The target was a tetratricopeptide repeat protein from Fusobacterium.

Target sequence: MENYSLAANYEKTGDYENAAKYYHKVITEENRRDTWIYKKAGAAFKKTRRYAEALDCYKKAKEFNGKSSSKEIDAEIAWLERKIK

Starting antibody Fv, with heavy (HC) and light (LC) chains each numbered sequentially: VH: EVQLQESGPSLVKPSQTLSLTCSVTGDSITSGAWSWIRKFPGNKLEYMGYISSSGSTNYHPSLKSRISITRDTSKNQYYLQLNSVTTEDTATYYCASRSKYVWGAGTTVTVSS VL: DIVLTQSPATLSVTPGDSVSLSCRASQSISMFLHWYQQKSHESPRLLIKYADELESGIPSRFSGSGSGTDFTLSINSVETEDFGMYFCQQVFPYPLTFGGGTKLEIK

A model of the two together, with the target as the first chain:
Amino acid sequence: MENYSLAANYEKTGDYENAAKYYHKVITEENRRDTWIYKKAGAAFKKTRRYAEALDCYKKAKEFNGKSSSKEIDAEIAWLERKIK
Amino acid sequence: EVQLQESGPSLVKPSQTLSLTCSVTGDSITSGAWSWIRKFPGNKLEYMGYISSSGSTNYHPSLKSRISITRDTSKNQYYLQLNSVTTEDTATYYCASRSKYVWGAGTTVTVSS
Amino acid sequence: DIVLTQSPATLSVTPGDSVSLSCRASQSISMFLHWYQQKSHESPRLLIKYADELESGIPSRFSGSGSGTDFTLSINSVETEDFGMYFCQQVFPYPLTFGGGTKLEIK
């Protein structure tokens, strides 16, 4: 889909604000909600110092990971919570 | 073209449960996320929460202890339940498609003795 | 929660005037702001997505600008059908919030 390709291209060229916008469109308009998309959106928000937005994304990524644990996702959440405080 | 219509009682007594139905046509409720939003007297809007395509929910923190959003995919309907209402819950209640930005016409609910 | 403050609360204009409506966020929300219009006895209608993206089917006299904390909805040459309420909505992060609204009314 165009939104994912746009987000990926913006990410590749370092335009993380637009990357986050188009990942958010994948989530909301195309109804793709999974661990991968939320991790991509979270990373883009983190790169732009939008830490509250990044935290929300990583919490959603954890939620969709179900019973599976992820040290990476947990570490990102902890880092972001400290950074926001 | 997606259309949404709210239905339910127009009057609810304090301490009771407010129950509303949103009937969706033109789209499957399993293909998107579906919201409840309310507008208080004085035009203040509050985003109450949504139910996702997978059936998981997200609620406004101030309502989390008394709100429930559920669905019946065979009827293409989703529901709002708000427990222990007070007069402060008097509002016009809207259902809305999160992905298509389409809202129902709204239904006004008065909480009064 | 992110507070959106809309100003002015009421804007009285004559058809043909050009106007700007303000929405200010209590903290940066990047471009994650939508604008809605709600006329009397109607459901809200989306006008602008992501601060500046005009929704399909909305007249080009509507435009949006801003990023971060300060956002503007502009109407170039107000028409009689434009009178009503205008709301901004912050759409990320959670919880989602709305501004208090601006009433656009005939002078």
């Amino acid at each position: 889909m165009e939104n994912y390709s746009l987000a990926a291209n913006y990410e590749k060229t370092g335009d993380y604000e637009n990357a986050a916008k188009y990942y958010h469109k994948v989530i909301t308009e195309e109804n793709r909600r999974d661990t991968w998309i939320y991790k991509k959106a979270g990373a883009a928000f983190k790169k732009t110092r939008r830490y509250a937005e990044a935290l929300d994304c990583y919490k959603k990524a954890k939620e969709f990971n179900g019973k599976s644990s992820s040290k990476e996702i947990d570490a990102e959440i902890a880092w972001l919570e400290r950074k926001i405080k | 073209e997606v259309q949404l219509q709210e239905s339910g009682p127009s009057l609810v007594k304090p301490s009771q449960t407010l129950s509303l139905t949103c009937s969706v046509t033109g789209d499957s409720i399993t293909s998107g996320a579906w919201s409840w939003i309310r507008k208080f007297p004085g035009n203040k809007l509050e985003y109450m929460g949504y139910i996702s395509s997978s059936g998981s929910t997200n609620y406004h923190p101030s309502l989390k202890s008394r709100i429930s959003i559920t669905r019946d995919t065979s009827k293409n309907q989703y529901y709002l339940q708000l427990n222990s209402v007070t007069t402060e819950d008097t509002a016009t209640y809207y259902c809305a498609s999160r992905s298509k930005y389409v809202w129902g016409a709204g239904t006004t609910v008065t909480v009064s003795s | 929660d992110i507070v959106l403050t809309q100003s002015p609360a009421t804007l009285s204009v004559t058809p043909g005037d050009s106007v700007s409506l303000s929405c200010r966020a209590s903290q940066s929300i990047s471009m994650f702001l939508h604008w809605y219009q709600q006329k009397s006895h109607e459901s809200p209608r989306l006008l602008i997505k992501y601060a500046d993206e005009l929704e399909s089917g909305i007249p080009s006299r509507f435009s949006g600008s801003g990023s971060g904390t300060d956002f503007t909805l502009s109407i170039n040459s107000v028409e009689t059908e434009d009178f009503g309420m205008y709301f901004c909505q912050q759409v990320f992060p959670y919880p989602l919030t709305f501004g208090g609204g601006t009433k656009l009314e005939i002078k």

All structures and binding effects described here came from computation rather than measurement.

## Mutant 1: LC V91L

LC V91L lowered computed binding. Val91, in CDR-L3, only grazed target His24, and leucine did no more. The contacts did not explain the loss, and the starting design remained the current lead.

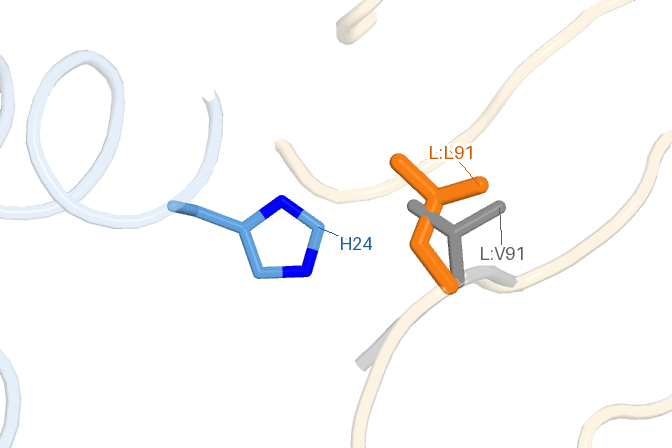
LC V91L near target His24, with the old side chain in gray, the new one in orange and target residues in blue. Only one of the repeated predictions is pictured each time, with dashes for its possible hydrogen bonds; the description keeps to bonds found in a majority of the models.

## Mutant 2: HC G32S + LC V91L

With HC G32S + LC V91L, computed binding was essentially unchanged. HC Ser32 and LC Leu91 stayed marginal to target Asn31 and His24, respectively. Elsewhere, the LC Ser28 backbone gained a hydrogen bond to target Arg50, and LC Glu53 settled against target Lys21. The serine may have offset the leucine's cost, but neither swap was kept.

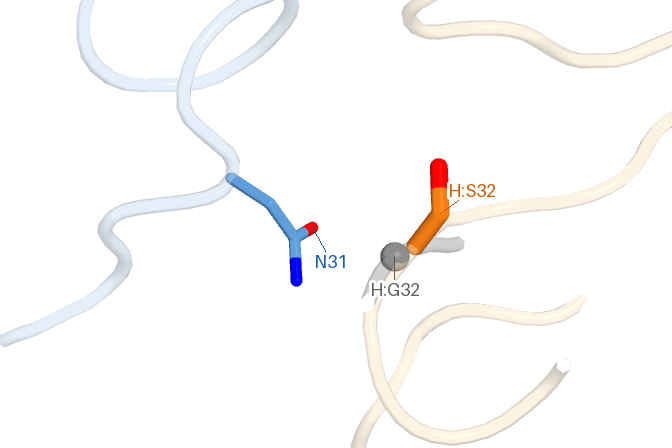
HC G32S beside target Asn31.

## Mutant 3: HC S53T

HC S53T gave a better predicted binder. In CDR-H2, serine had just brushed the target loop residues Asn31 and Arg33, whereas threonine rested against Asn31. Its extra methyl group probably improved the fit while preserving the hydroxyl. This mutant became the current lead.

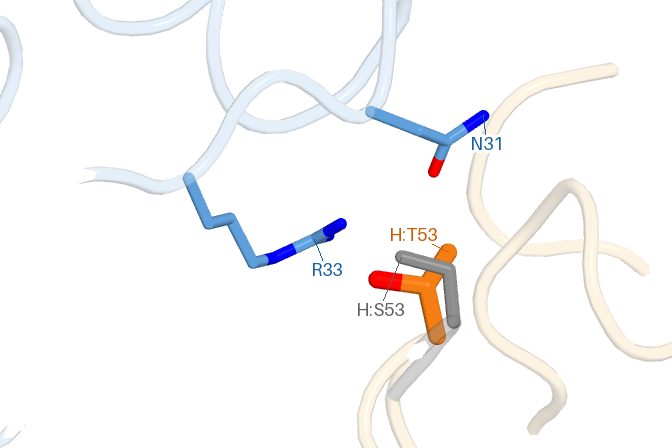
HC S53T with target Asn31 and Arg33.

## Mutant 4: LC P93K

Computed binding fell sharply with LC P93K. Pro93 had lain against target Glu53, and the mutant could not be placed reliably on the target. Although lysine would complement that acid, proline's rigidity may have mattered more by shaping CDR-L3. The swap was dropped.

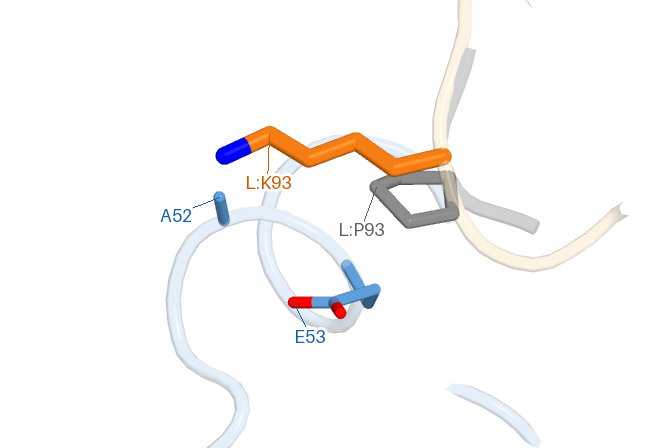
LC P93K, overlaid on the earlier pose, with target Ala52 and Glu53.

## Mutant 5: HC S31T + HC N58V + LC Y50V

HC S31T + HC N58V + LC Y50V was a much poorer predicted binder, with no dependable pose, and was discarded. HC Ser31 had made a backbone hydrogen bond to target Asn31, while HC Asn58 hardly reached target Lys60. LC Tyr50 had covered Lys21, His24 and Lys25 on a target helix and hydrogen-bonded to His24. Losing that broad ring was a plausible cause, though it was not tested alone.

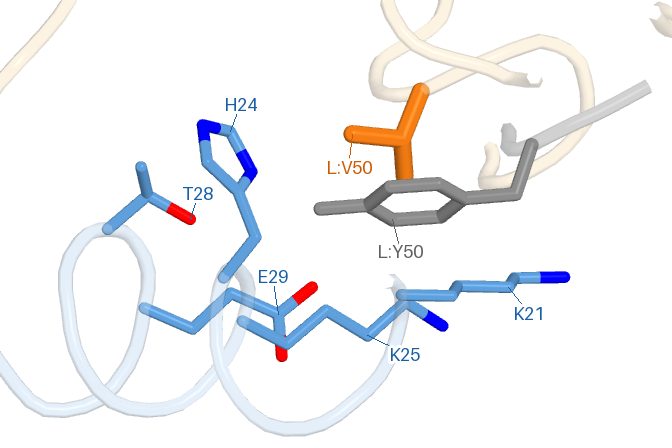
LC Y50V with target Lys21, His24, Lys25, Thr28 and Glu29.

## Mutant 6: HC A33P + HC T53S + LC E55Q

Computed binding went down with HC A33P + HC T53S + LC E55Q. HC Pro33 leaned on target Asn31 and Arg33 but lost alanine's backbone hydrogen bond to Asn31, perhaps because proline has no amide hydrogen. HC Ser53 replaced threonine's packing with a hydrogen bond to Asn31, and LC position 55 made no lasting contact either way. The effects could not be separated, and the current lead stood.

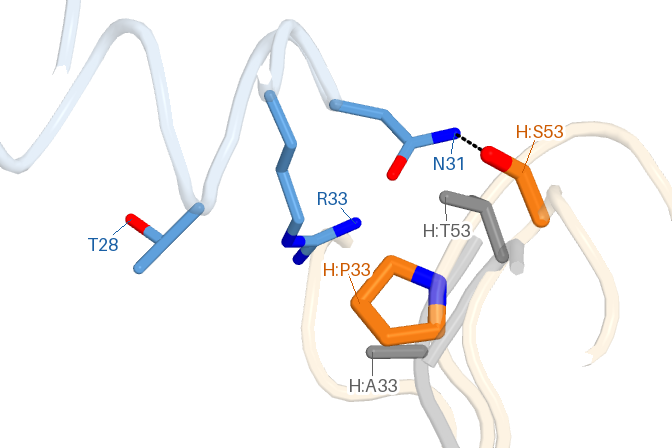
HC A33P + HC T53S with target Thr28, Asn31 and Arg33.

## Mutant 7: HC I29V + HC N58R + HC R98N

HC I29V + HC N58R + HC R98N raised computed binding and became the current lead. HC Arg58, in CDR-H2, formed a salt bridge with target Asp56, where asparagine had only skimmed Lys60. In CDR-H3, Asn98 removed a positive charge near target Arg33 and lightly touched Thr28. HC position 29 had no steady contact before or after. Better charge matching probably outweighed the loss of the HC Ala33 and Thr53 contacts with target Asn31.

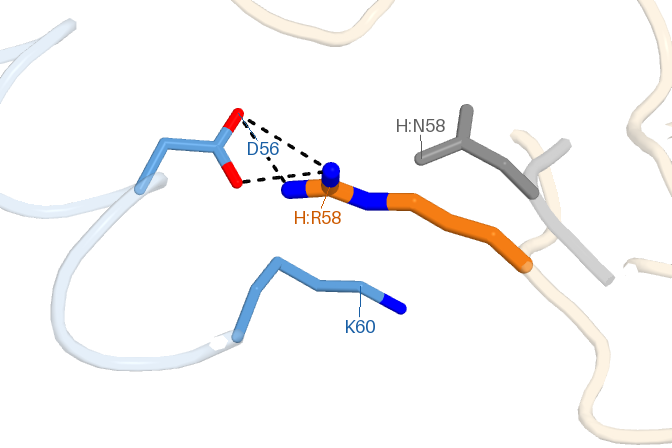
HC N58R with target Asp56 and Lys60.

## Mutant 8: HC R58V

HC R58V made a poorer predicted binder. Short, uncharged valine gave up the salt bridge to target Asp56 for a glancing contact with Lys60, and the HC Ser31 backbone bond to target Asn31 also disappeared. This single swap supported a contribution from Arg58, which was retained.

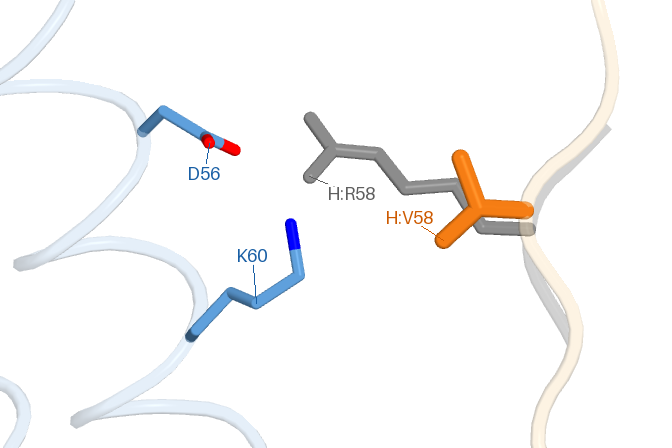
HC R58V with target Asp56 and Lys60.

## Mutant 9: HC R58Y + LC M31E

HC R58Y + LC M31E sent computed binding steeply down and left no trustworthy pose. Tyrosine could not supply the charge that had paired with target Asp56. In CDR-L1, Met31 had lain across target Glu17 and Lys21, so glutamate may have met repulsion from Glu17 despite the nearby lysine. Either swap could have been responsible, and neither was kept.

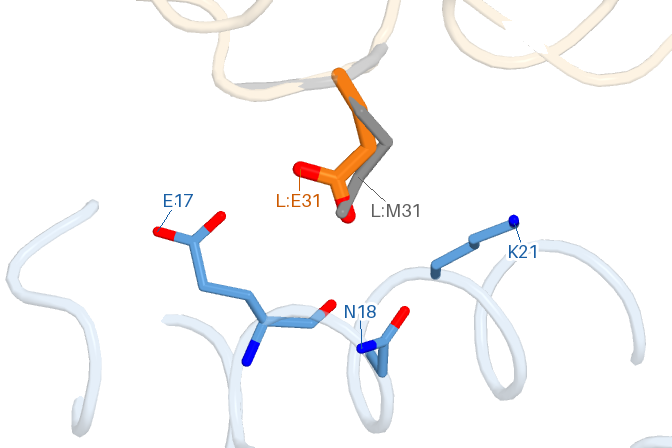
LC M31E, overlaid on the earlier pose, with target Glu17, Asn18 and Lys21.

## Mutant 10: HC T53S + HC Y101R

HC T53S + HC Y101R produced a far poorer predicted binder and was rejected. HC Tyr101 had both pressed against and hydrogen-bonded to target Glu29, which arginine scarcely reached despite its opposite charge. HC position 53 lost its faint contacts, HC Ser31 its bond to target Asn31, and HC Ser99 its packing with Glu29. A new hydrogen bond from LC Tyr50 to target Thr28 evidently did not compensate.

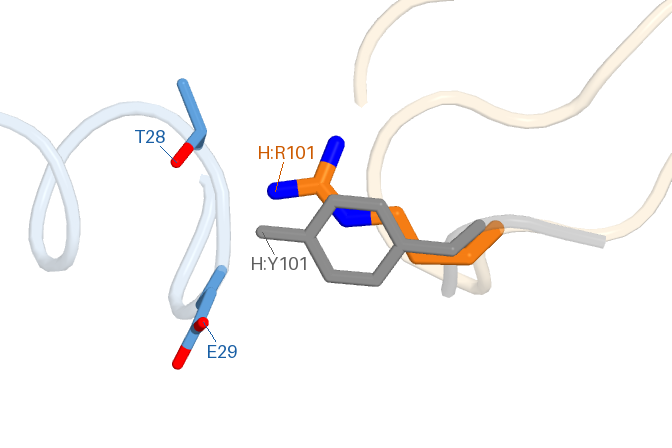
HC Y101R with target Thr28 and Glu29.

## Mutant 11: HC R58Y + LC F92Y + LC P93L

Computed binding dropped heavily for HC R58Y + LC F92Y + LC P93L, and no credible pose emerged. LC Phe92 had nestled among target His24, Phe45, Glu53, Asp56 and Cys57, where an added hydroxyl might not fit. The mutant also removed the arginine paired with target Asp56 and the proline against target Glu53, so no single cause could be assigned. The current lead was unchanged.

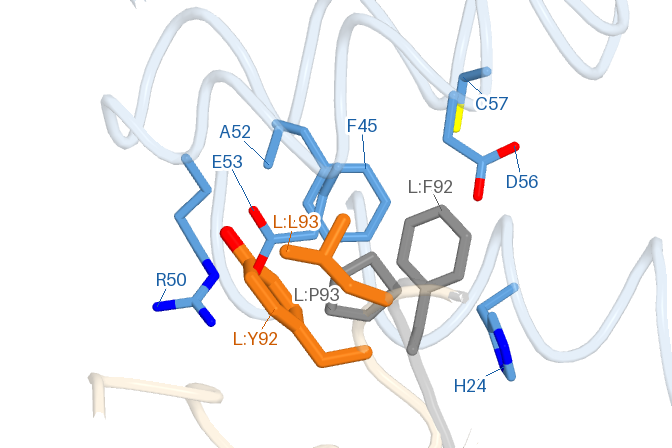
LC F92Y + LC P93L, overlaid on the earlier pose, with target His24, Phe45, Arg50, Ala52, Glu53, Asp56 and Cys57.

## Mutant 12: HC N98Q + LC S30Q

HC N98Q + LC S30Q was a better predicted binder. HC Gln98 made fuller contact with target Thr28 than asparagine had and added a hydrogen bond to Arg33. LC Gln30 kept serine's contact with target Arg50, exchanged a hydrogen bond to Glu17 for packing, and hydrogen-bonded to Thr48. Glutamine's longer, neutral side chain seemed to suit both polar sites, although the shares of the gain were unresolved. Both swaps entered the current lead.

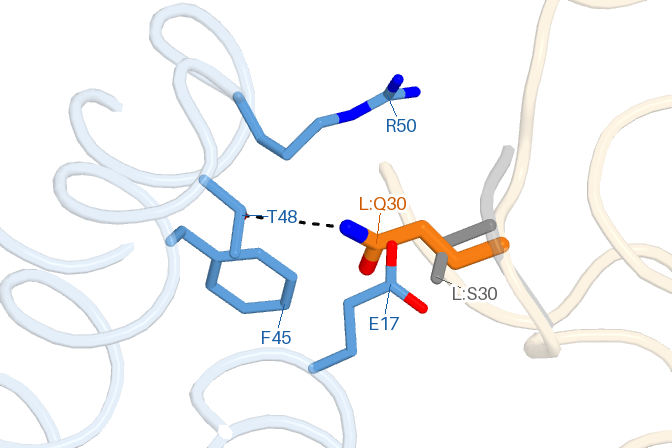
LC S30Q with target Glu17, Phe45, Thr48 and Arg50.

## Mutant 13: HC S54P + HC S56G + LC S28D

HC S54P + HC S56G + LC S28D left computed binding about level. LC Asp28 traded serine's hydrogen bonds to target Arg50 for packing and a salt bridge. HC Pro54 gained packing with target Arg33 and Phe64, and HC Ser52 with Arg33, while HC Gly56 shed slight contacts with Glu63 and Phe64. HC Ser31 and Ser99 lost their bonds to target Asn31. Gains and losses apparently balanced, and the swaps were not adopted.

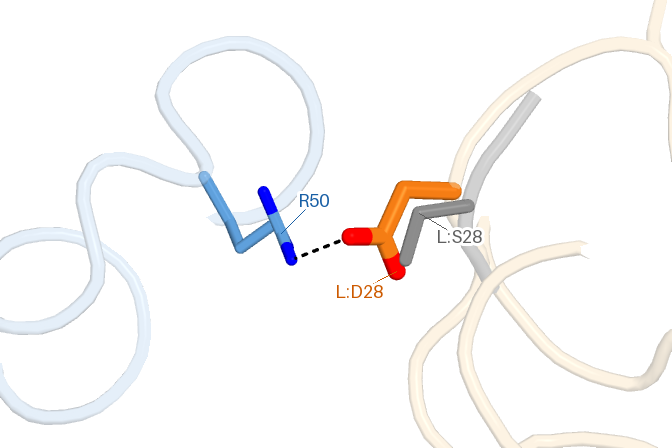
LC S28D beside target Arg50.

## Mutant 14: HC S56V

HC S56V reduced computed binding and was not kept. Serine had skirted target Glu63 and Phe64, and valine similarly skirted Lys60 and Glu63. Such slight contacts offered no clear explanation, although a hydrophobic group may have suited this charged edge poorly.

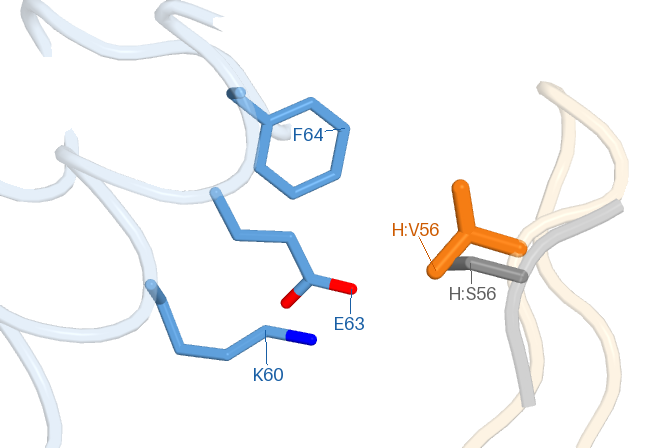
HC S56V with target Lys60, Glu63 and Phe64.

## Mutant 15: HC A33L + HC T53S + LC Q30S

HC A33L + HC T53S + LC Q30S was a comparable predicted binder. HC Leu33 lay against target Thr28 and Arg33, while HC Ser53 and the HC Gly32 backbone hydrogen-bonded to Asn31 and Arg33. HC Ser99 also bonded to the target Thr28 backbone. However, HC Gln98 lost both its contacts and HC Ser31 its bond to Asn31, and LC Ser30 bonded to target Glu17 instead of Thr48. The network appeared rearranged without net benefit, so the current lead stayed.

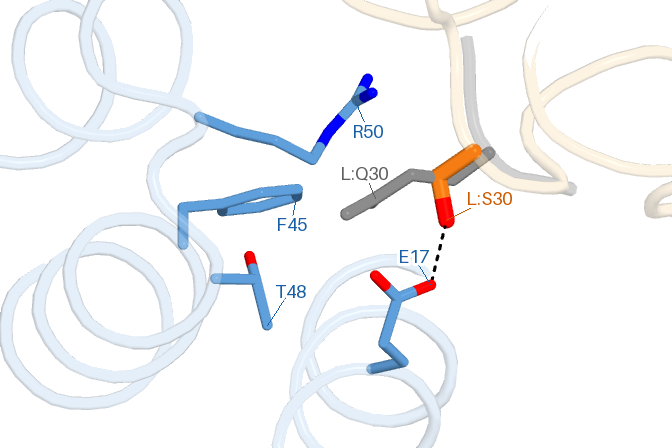
LC Q30S with target Glu17, Phe45, Thr48 and Arg50.

## Mutant 16: LC Y50Q + LC V91Q

With LC Y50Q + LC V91Q, computed binding went far down and the pose became unreliable. Both LC Tyr50 and the LC Val91 backbone had hydrogen-bonded to target His24. Glutamine could offer polar groups but probably not tyrosine's flat surface across target Lys21, His24 and Lys25. The swaps were not tested separately, and both were discarded.

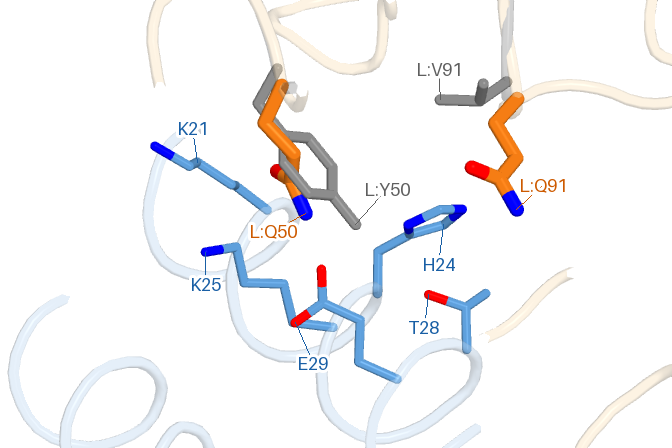
LC Y50Q + LC V91Q, overlaid on the earlier pose, with target Lys21, His24, Lys25, Thr28 and Glu29.

## Mutant 17: HC Y101W

HC Y101W yielded a poorer predicted binder and was set aside. Tryptophan kept neither tyrosine's hydrogen bond nor its packing with target Glu29. HC Ser31 and Ser99 also lost their bonds to target Asn31, and HC Gln98 its packing with Thr28. Together with the arginine mutant, this suggested that the site needed tyrosine's particular shape and hydroxyl.

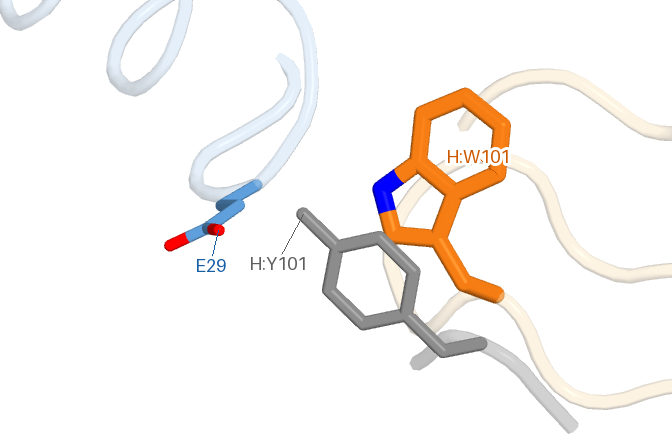
HC Y101W beside target Glu29.

## Final design and target preferences

Mutant 12 was the best design, a far better predicted binder than the start, with a confidently modelled interface. It carried HC I29V + HC S53T + HC N58R + HC R98Q + LC S30Q.

Final sequence: VH: EVQLQESGPSLVKPSQTLSLTCSVTGDSVTSGAWSWIRKFPGNKLEYMGYISTSGSTRYHPSLKSRISITRDTSKNQYYLQLNSVTTEDTATYYCASQSKYVWGAGTTVTVSS VL: DIVLTQSPATLSVTPGDSVSLSCRASQSIQMFLHWYQQKSHESPRLLIKYADELESGIPSRFSGSGSGTDFTLSINSVETEDFGMYFCQQVFPYPLTFGGGTKLEIK

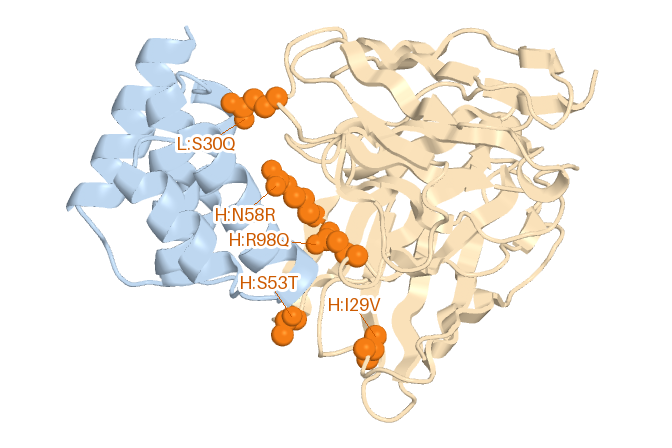
The final complex, with the target in pale blue, the binder in pale orange and side chains differing from the start as orange spheres.

The predictions favored an aromatic core against the target helices: LC Tyr50 over Lys21, His24 and Lys25, LC Phe92 near Phe45 and Cys57, and HC Tyr101 at Glu29. LC Met31 and Pro93 bordered this core. LC Phe32 at target Ala20 and Phe45, and the LC Glu53 and Lys49 salt bridges to target Lys21/Lys25 and Glu29, also contributed contacts, but these residues were never swapped.

Around the core, the predictions favored a positive HC Arg58 opposite target Asp56, small polar residues near target Asn31, and neutral glutamines at HC 98 and LC 30 reaching target Arg33 and Thr48. They disfavored replacing LC Pro93 or HC Tyr101, even with a complementary charge, and putting leucine at LC 91 or valine at HC 56 or 58. Every mutant that altered LC Met31, Tyr50 or Phe92 was a much poorer predicted binder, though each carried other swaps as well.